A protein surface made of carboxylates and small polar side chains is awkward to grip. Water already satisfies these groups, so a binder has to repay the cost of displacing it, with little greasy surface to help. The site considered here, on the bacterial hydrogenase maturation factor HypA, posed that problem: threonine-bearing strands lay beside a short helical turn and a strongly acidic tail.

The target sequence: MHELYIAQSIISSVKKSLPNNVTADQVTHVRVEAGQLDAVVDETLIFLFDAIKAESGLSAATLTVEIIPVRCRCKACAHEFTLDLPIFLCPQCGSGDVDLLQGRGIRLTGIKADVEED

The starting nanobody: QVQLVESGGGSVQAGGSLRLSCAASGYTSSIFRMAWFRQAPGKGDERVAVIFTDIGRTNYADSVKGRFTISQDNAKNTVYLQMNSLKPEDTALYYCASKTVDKWGDTTRNWGQGTQVTVSS

Here is the predicted structure of the unmutated complex.
């Protein structure tokens, strides 16, 4: 399942990103950006993350996901536009020669931990 | 909201033992950490023991290592502090604290009222 692989990748990235003084059970929040083109159902991703997080020691972690819209720039006329469907044509001039500016990739953008010295 | 009630305090001779209990009630499913603190007269608060309630990982203040043990019941609604080899310097108000986490990752701490422990020489 697409979202399961993504959830497992997020968990791996979180654990790899933790500084020496932070253990996985101190993590309370994980923030992820997912490109529109990755076709992630955010509710499914959050559900699967919650289902598997304890096995990796992230029992207190909560996941939030922001879907990043596709944004393109036409190489022919320099028009910038967004897409509802993955049809990479400039709506101004009809050119198919476009640059993808954003809207692809899964990124871990934040980790919050409760690391109180008490 | 979480409410915490401590019990088991009292007076004991040096070298003796006591077992404290902290019962949690209310919205306890969001608790991820429980701890015991103590406050001696004229001193600041000291965290003596902590338990991460889901996985059971514990940590102790250096002053109590090897003498105190934090544990929890199977339902994870009650934590205990077993205090062995007590010393007069362990005299303090002992109180428990919980940490909860909400779905946005925000944490809240709740405190108990405390139970007095007095260790005489």
């Amino acid at each position: 399942m697409h979202e399961l692989y993504i959830a497992q990748s997020i968990i791996s990235s979180v654990k790899k990103s933790l500084p020496n003084n932070v253990t996985a059970d101190q993590v309370t929040h994980v923030r992820v950006e997912a490109g529109q083109l990755d076709a992630v159902v955010d509710e499914t991703l959050i559900f699967l993350f919650d289902a598997i997080k304890a096995e990796s020691g992230l029992s207190a972690a909560t996941l939030t996901v922001e879907i990043i819209p596709v944004r393109c720039r036409c190489k022919a006329c320099a028009h910038e536009f967004t897409l509802d469907l993955p049809i990479f044509l400039c709506p101004q001039c009809g050119s198919g020669d476009v640059d993808l500016l954003q809207g692809r990739g899964i990124r871990l953008t934040g980790i919050k931990a409760d690391v109180e010295e008490d | 909201q979480v409410q915490l009630v401590e019990s088991g305090g009292g007076s004991v001779q040096a070298g003796g033992s006591l077992r404290l209990s902290c019962a949690a009630s209310g919205y306890t499913s969001s608790i991820f950490r429980m701890a015991w603190f103590r406050q001696a007269p004229g001193k600041g608060d000291e965290r003596v023991a902590v338990i991460f309630t889901d996985i059971g990982r514990t940590n102790y203040a250096d002053s109590v290592k090897g003498r105190f043990t934090i544990s929890q019941d199977n339902a994870k609604n009650t934590v205990y502090l077993q205090m062995n080899s007590l010393k007069p310097e362990d005299t303090a108000l002992y109180y428990c604290a919980s940490k909860t986490v909400d779905k946005w990752g925000d944490t809240t701490r709740n405190w108990g009222q405390g139970t007095q422990v007095t260790v005489s020489s």

Each variant was made from the best design so far, the current lead, and compared with it. Structures and binding changes alike were computed, not measured. Residues are numbered sequentially along each chain, rather than by an antibody scheme.

The first variant carried D102T in CDR3, where the aspartate only grazed target T62. Applied to the starting design, the mutation was predicted to disfavor binding. Threonine could not be placed reliably, and so faint an original contact does not explain the loss.

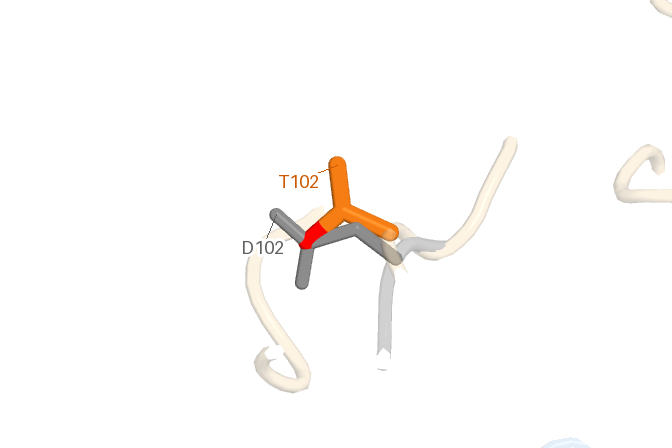
D102T is overlaid on the earlier pose, with the old side chain gray and the new one orange; target residues, blue in these close-ups, are too distant to appear here. In every panel, a dashed line is a polar contact in that particular model; some don't hold up in repeat predictions, and the text doesn't count them.

F52N changed a CDR2 phenylalanine that rested against target D25 and Q26. The mutant was expected to bind less avidly than the current lead. Its geometry was uncertain, but a small amide plausibly could not replace the broad nonpolar surface of the ring.

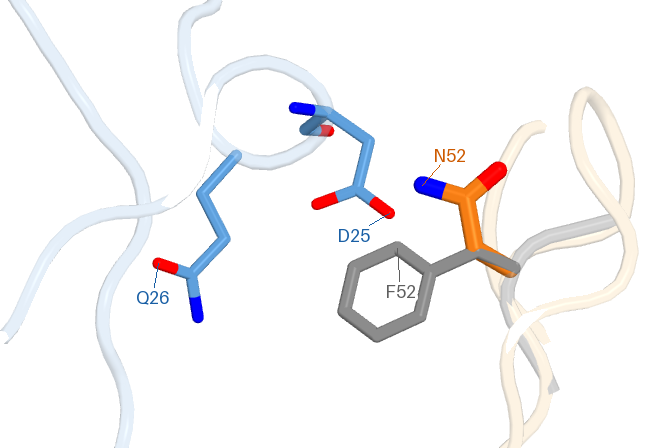
F52N is overlaid on the earlier pose beside target D25 and Q26.

F32Y added a hydroxyl to the CDR1 ring that lay against target T28 and A60. Relative to the current lead, it was predicted to bind worse. No dependable pose emerged. Both target residues offer methyl groups, and a hydroxyl may have lacked room or a partner near them.

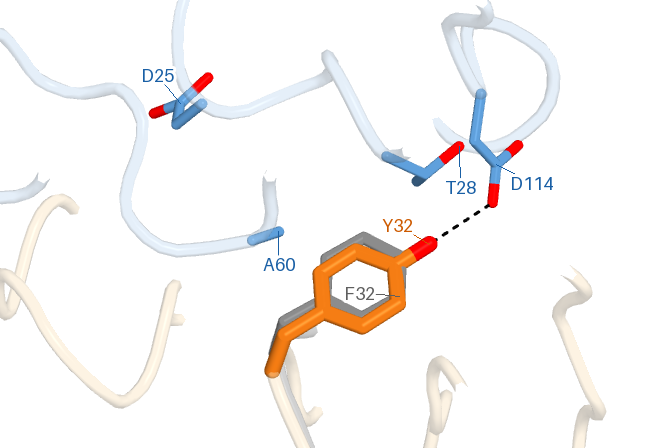
F32Y is shown with target D25, T28, A60 and D114.

F32L+K103L replaced that same ring along with a CDR3 lysine that brushed target T62. In the calculations, the pair disfavored binding. Neither leucine had a trustworthy position, and the cost could have come from either mutation or both.

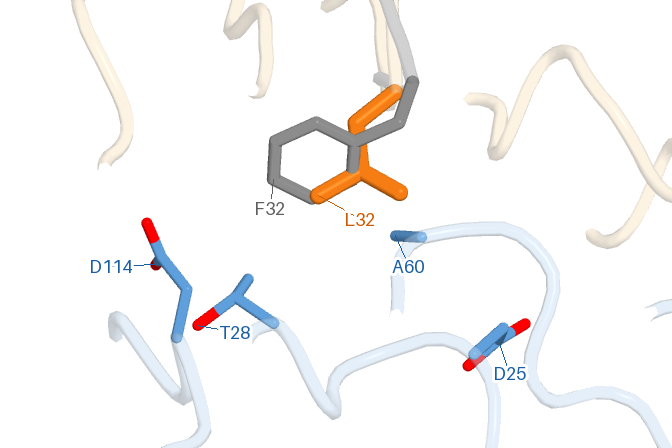
F32L is overlaid on the earlier pose near target T28 and A60.

R33T+G105L altered CDR1 and CDR3 together. R33 had formed a salt bridge with target D114, hydrogen-bonded to its backbone and leaned on target E116, while the G105 backbone had hydrogen-bonded to target T28 and T62. The mutant was predicted to bind less avidly than the current lead. Its contacts were unresolved; lost charge pairing and crowding near the strands were both plausible causes.

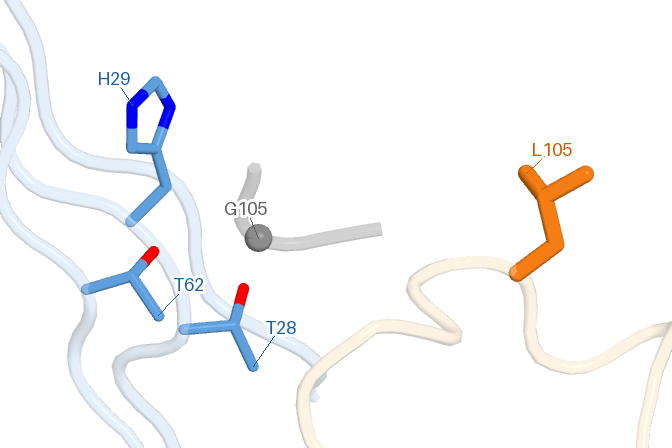
G105L is overlaid on the earlier pose beside target T28, H29 and T62.

D106T swapped out the CDR3 aspartate that formed a salt bridge with target K112. Computed binding was worse than for the current lead. The model gave no firm placement, but a neutral threonine cannot supply a countercharge to that lysine, which likely mattered.

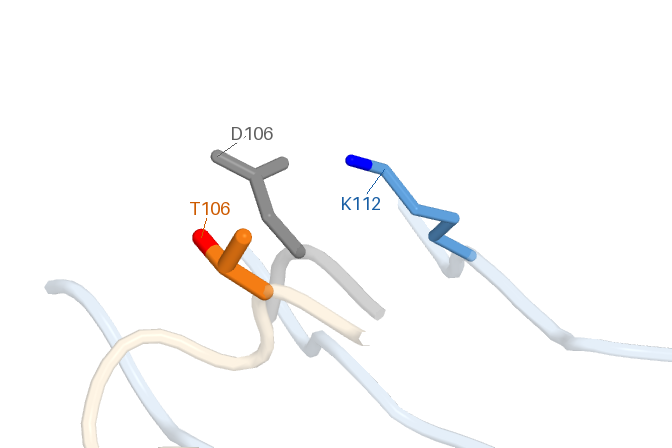
D106T is overlaid on the earlier pose next to target K112.

F32T put a short, branched side chain where phenylalanine had covered target T28 and A60. Applied to the current lead, it was predicted to disfavor binding. The new arrangement was unclear, though threonine was probably too small to span the same patch.

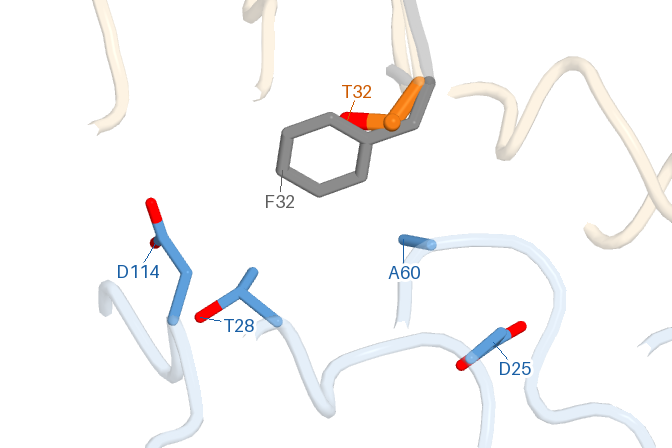
F32T is overlaid on the earlier pose near target T28 and A60.

F52L+I55M changed two CDR2 residues: F52 had touched target D25 and Q26, and I55 had touched that same aspartate. The mutant was expected to bind about as well as the current lead, which stayed in place. L52 still met target D25, whereas M55 found no lasting contact. Leucine may have preserved nonpolar bulk that asparagine lacked, although the paired mutations could also have offset each other.

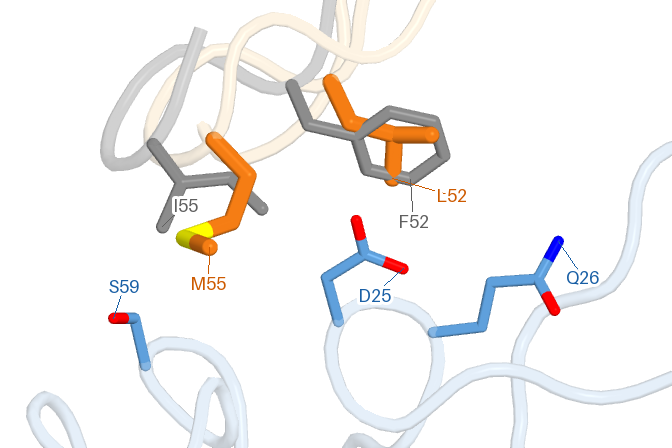
F52L+I55M is shown with target D25, Q26 and S59.

G105S+D106N altered neighbors in CDR3, the glycine whose backbone bonded to target T28 and T62 and the aspartate paired with target K112. Relative to the current lead, predicted binding was worse. No reliable structure was obtained. Losing the charge would fit the D106T result, but adding a side chain at position 105 could also have contributed.

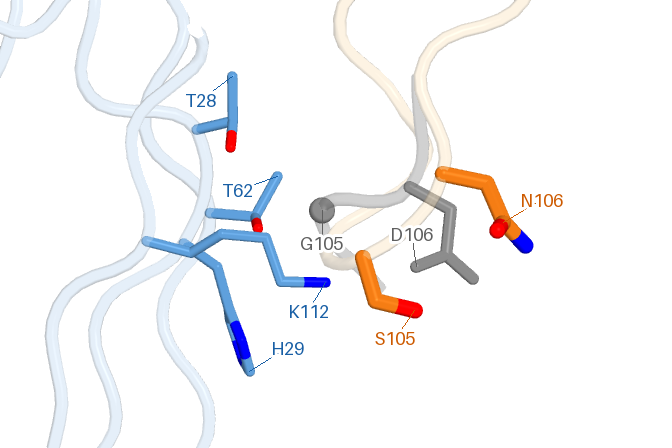
G105S+D106N is overlaid on the earlier pose with target T28, H29, T62 and K112.

R57K+V101I combined two conservative mutations. In CDR2, R57 had hydrogen-bonded to target T23 and formed a salt bridge with target D25; in CDR3, V101 had sat against target T28. Together they were computed to disfavor binding. With the pose unsettled, either lysine's more limited hydrogen bonding or isoleucine's extra bulk might have been responsible.

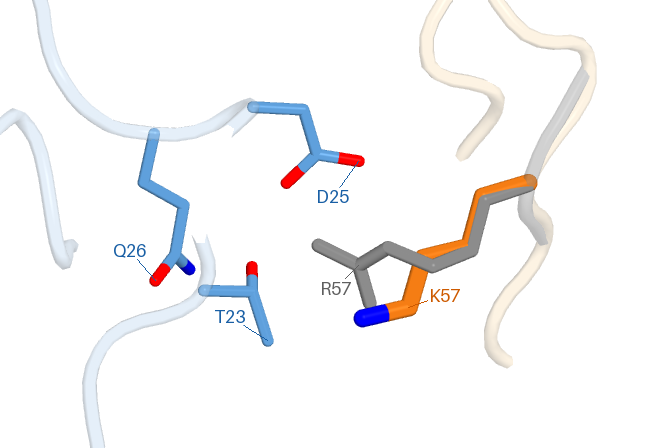
R57K is overlaid on the earlier pose beside target T23, D25 and Q26.

D54G removed a CDR2 side chain that had pressed against target S59. The mutant was predicted to bind more avidly, and it became the current lead. G54 only skimmed the serine, and binder I55 lost its packing against target D25, so added contact did not explain the gain. Glycine may have relieved crowding, freed the loop backbone or removed an unwelcome charge near an acidic surface.

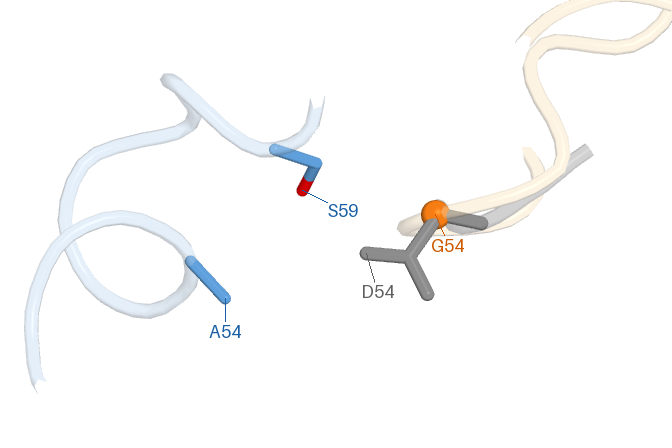
Binder mutation D54G is shown with target A54 and S59.

On that background, F32H+K99R changed the ring over target T28 and A60 and the CDR3 lysine paired with target D114. Relative to the current lead, the variant was predicted to bind far worse. Neither new side chain could be located with confidence. A more polar ring and a bulkier cation were both suspects, and this variant could not separate them.

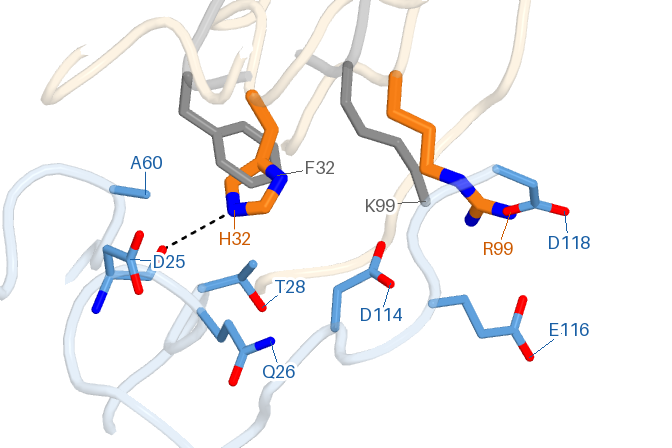
F32H+K99R is shown with target residues including T28, A60, D114 and E116.

G54N put an amide where glycine had lightly touched target S59. Applied to the current lead, it strongly disfavored modelled binding. Its contacts were uncertain, but asparagine is neutral and similar in size to aspartate. That both ranked below glycine suggested that space or backbone freedom mattered here, beyond charge alone.

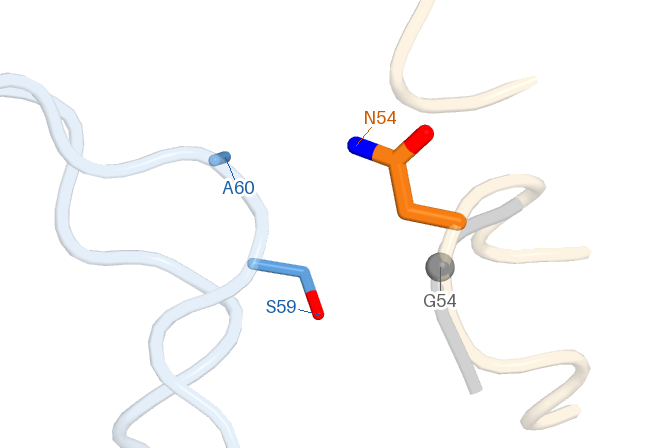
G54N is shown with target S59 and A60.

F32L, this time alone, replaced the ring against target T28 and A60 with an aliphatic side chain. The mutant was expected to bind far less avidly than the current lead. There was no convincing pose, but hydrophobicity alone was apparently insufficient; the flat shape of phenylalanine probably counted too.

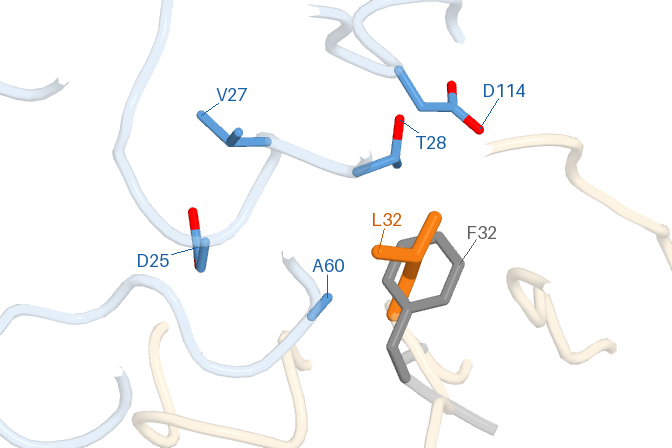
F32L is shown with target D25, V27, T28, A60 and D114.

F52Y added a hydroxyl to the CDR2 ring lying against target D25 and Q26. It was predicted to bind better than the current lead and was carried forward with D54G. Y52 kept the original packing, reached target E116, and hydrogen-bonded to target Q26 and E116. The gain likely arose because the ring stayed useful while its new polar tip found partners.

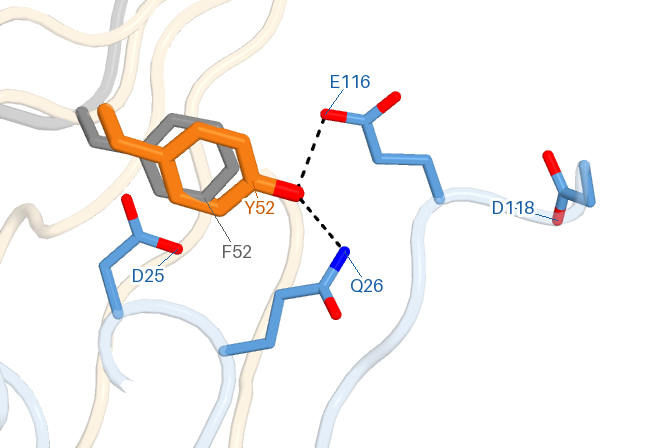
F52Y is shown with target D25, Q26, E116 and D118.

I55T+W104Y changed two residues at the margins: I55 by now only grazed target D25, and W104 in CDR3 brushed target H29 and T62. The pair favored predicted binding, and both mutations joined the current lead. T55 hydrogen-bonded to target D25 and nestled against it and target G57, while Y104 remained as peripheral as tryptophan had been. The contacts made threonine a plausible contributor, but neither mutation was tested alone.

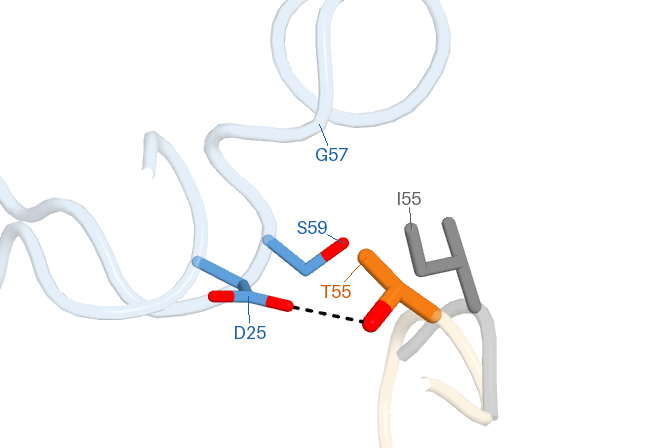
I55T is shown with target D25, G57 and S59.

R33H+D106R replaced the arginine that held target D114 by side chain and backbone, plus the aspartate paired with target K112. The mutant was predicted to bind far less avidly than the current lead. Its interface could not be modelled reliably. Histidine is shorter and mostly neutral, and R106 would face a like charge, so either change could have hurt.

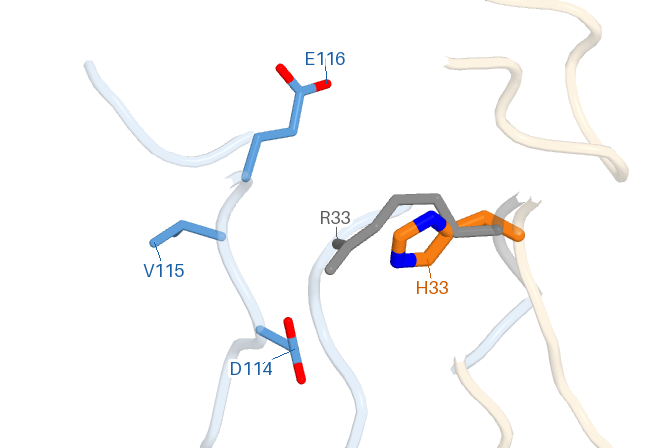
R33H is overlaid on the earlier pose beside target D114, V115 and E116.

F32H on its own changed a ring that now contacted target T28, A60 and D114. Relative to the current lead, computed binding was worse. H32 hydrogen-bonded to the backbone of target D25 and lay against target Q26 and A60. Elsewhere, binder Y104 gained a backbone hydrogen bond to target K112, but binder V50 and N59 lost hold of target E116, and binder G105 lost its bond to target T62. The new polar contacts apparently did not repay the lost packing and the wider rearrangement.

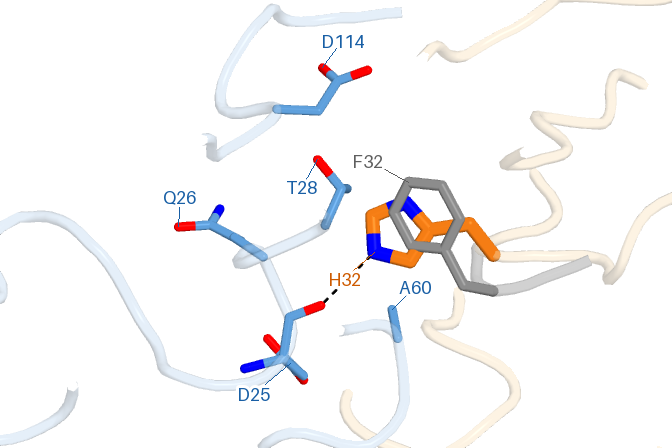
F32H is shown with target D25, Q26, T28, A60 and D114.

The best design overall was F52Y+D54G+I55T+W104Y. It was predicted to bind far better than the starting nanobody, with moderate confidence in its modelled interface.

Its sequence: QVQLVESGGGSVQAGGSLRLSCAASGYTSSIFRMAWFRQAPGKGDERVAVIYTGTGRTNYADSVKGRFTISQDNAKNTVYLQMNSLKPEDTALYYCASKTVDKYGDTTRNWGQGTQVTVSS

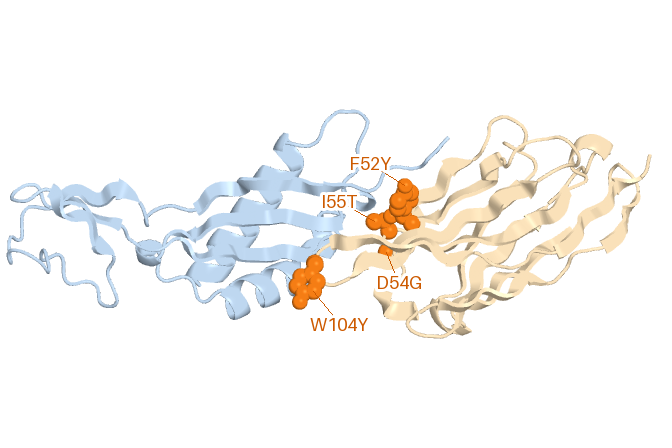
The whole final complex is shown with HypA pale blue, the nanobody pale orange and the side chains changed by F52Y+D54G+I55T+W104Y as orange spheres.

For this face of HypA, the predictions favored phenylalanine at binder position 32, covering target T28 and A60. Tyrosine, threonine, leucine and histidine each fell short as single mutations, pointing to a flat, nonpolar ring. In CDR2 they favored tyrosine at 52, where a hydroxyl could reach target Q26 and E116, and glycine at 54. Threonine at 55 offered target D25 a hydrogen bond, although its support came only in company with Y104.

Around those positions, the best model matched charge to charge. Binder R33 and K99 met target D114, R57 met target D25, R47 and R109 met the acidic tail, and D106 answered target K112. Binder V101 and T107 lay against target T28, and the G105 backbone bonded to target T62. Of this group, only D106 was mutated alone, so the case for the others is less direct. The predictions argued for keeping these pairings and the unexplained D102, and for avoiding aspartate or asparagine at 54, loss of the negative charge at 106, and a smaller or more polar side chain at 32.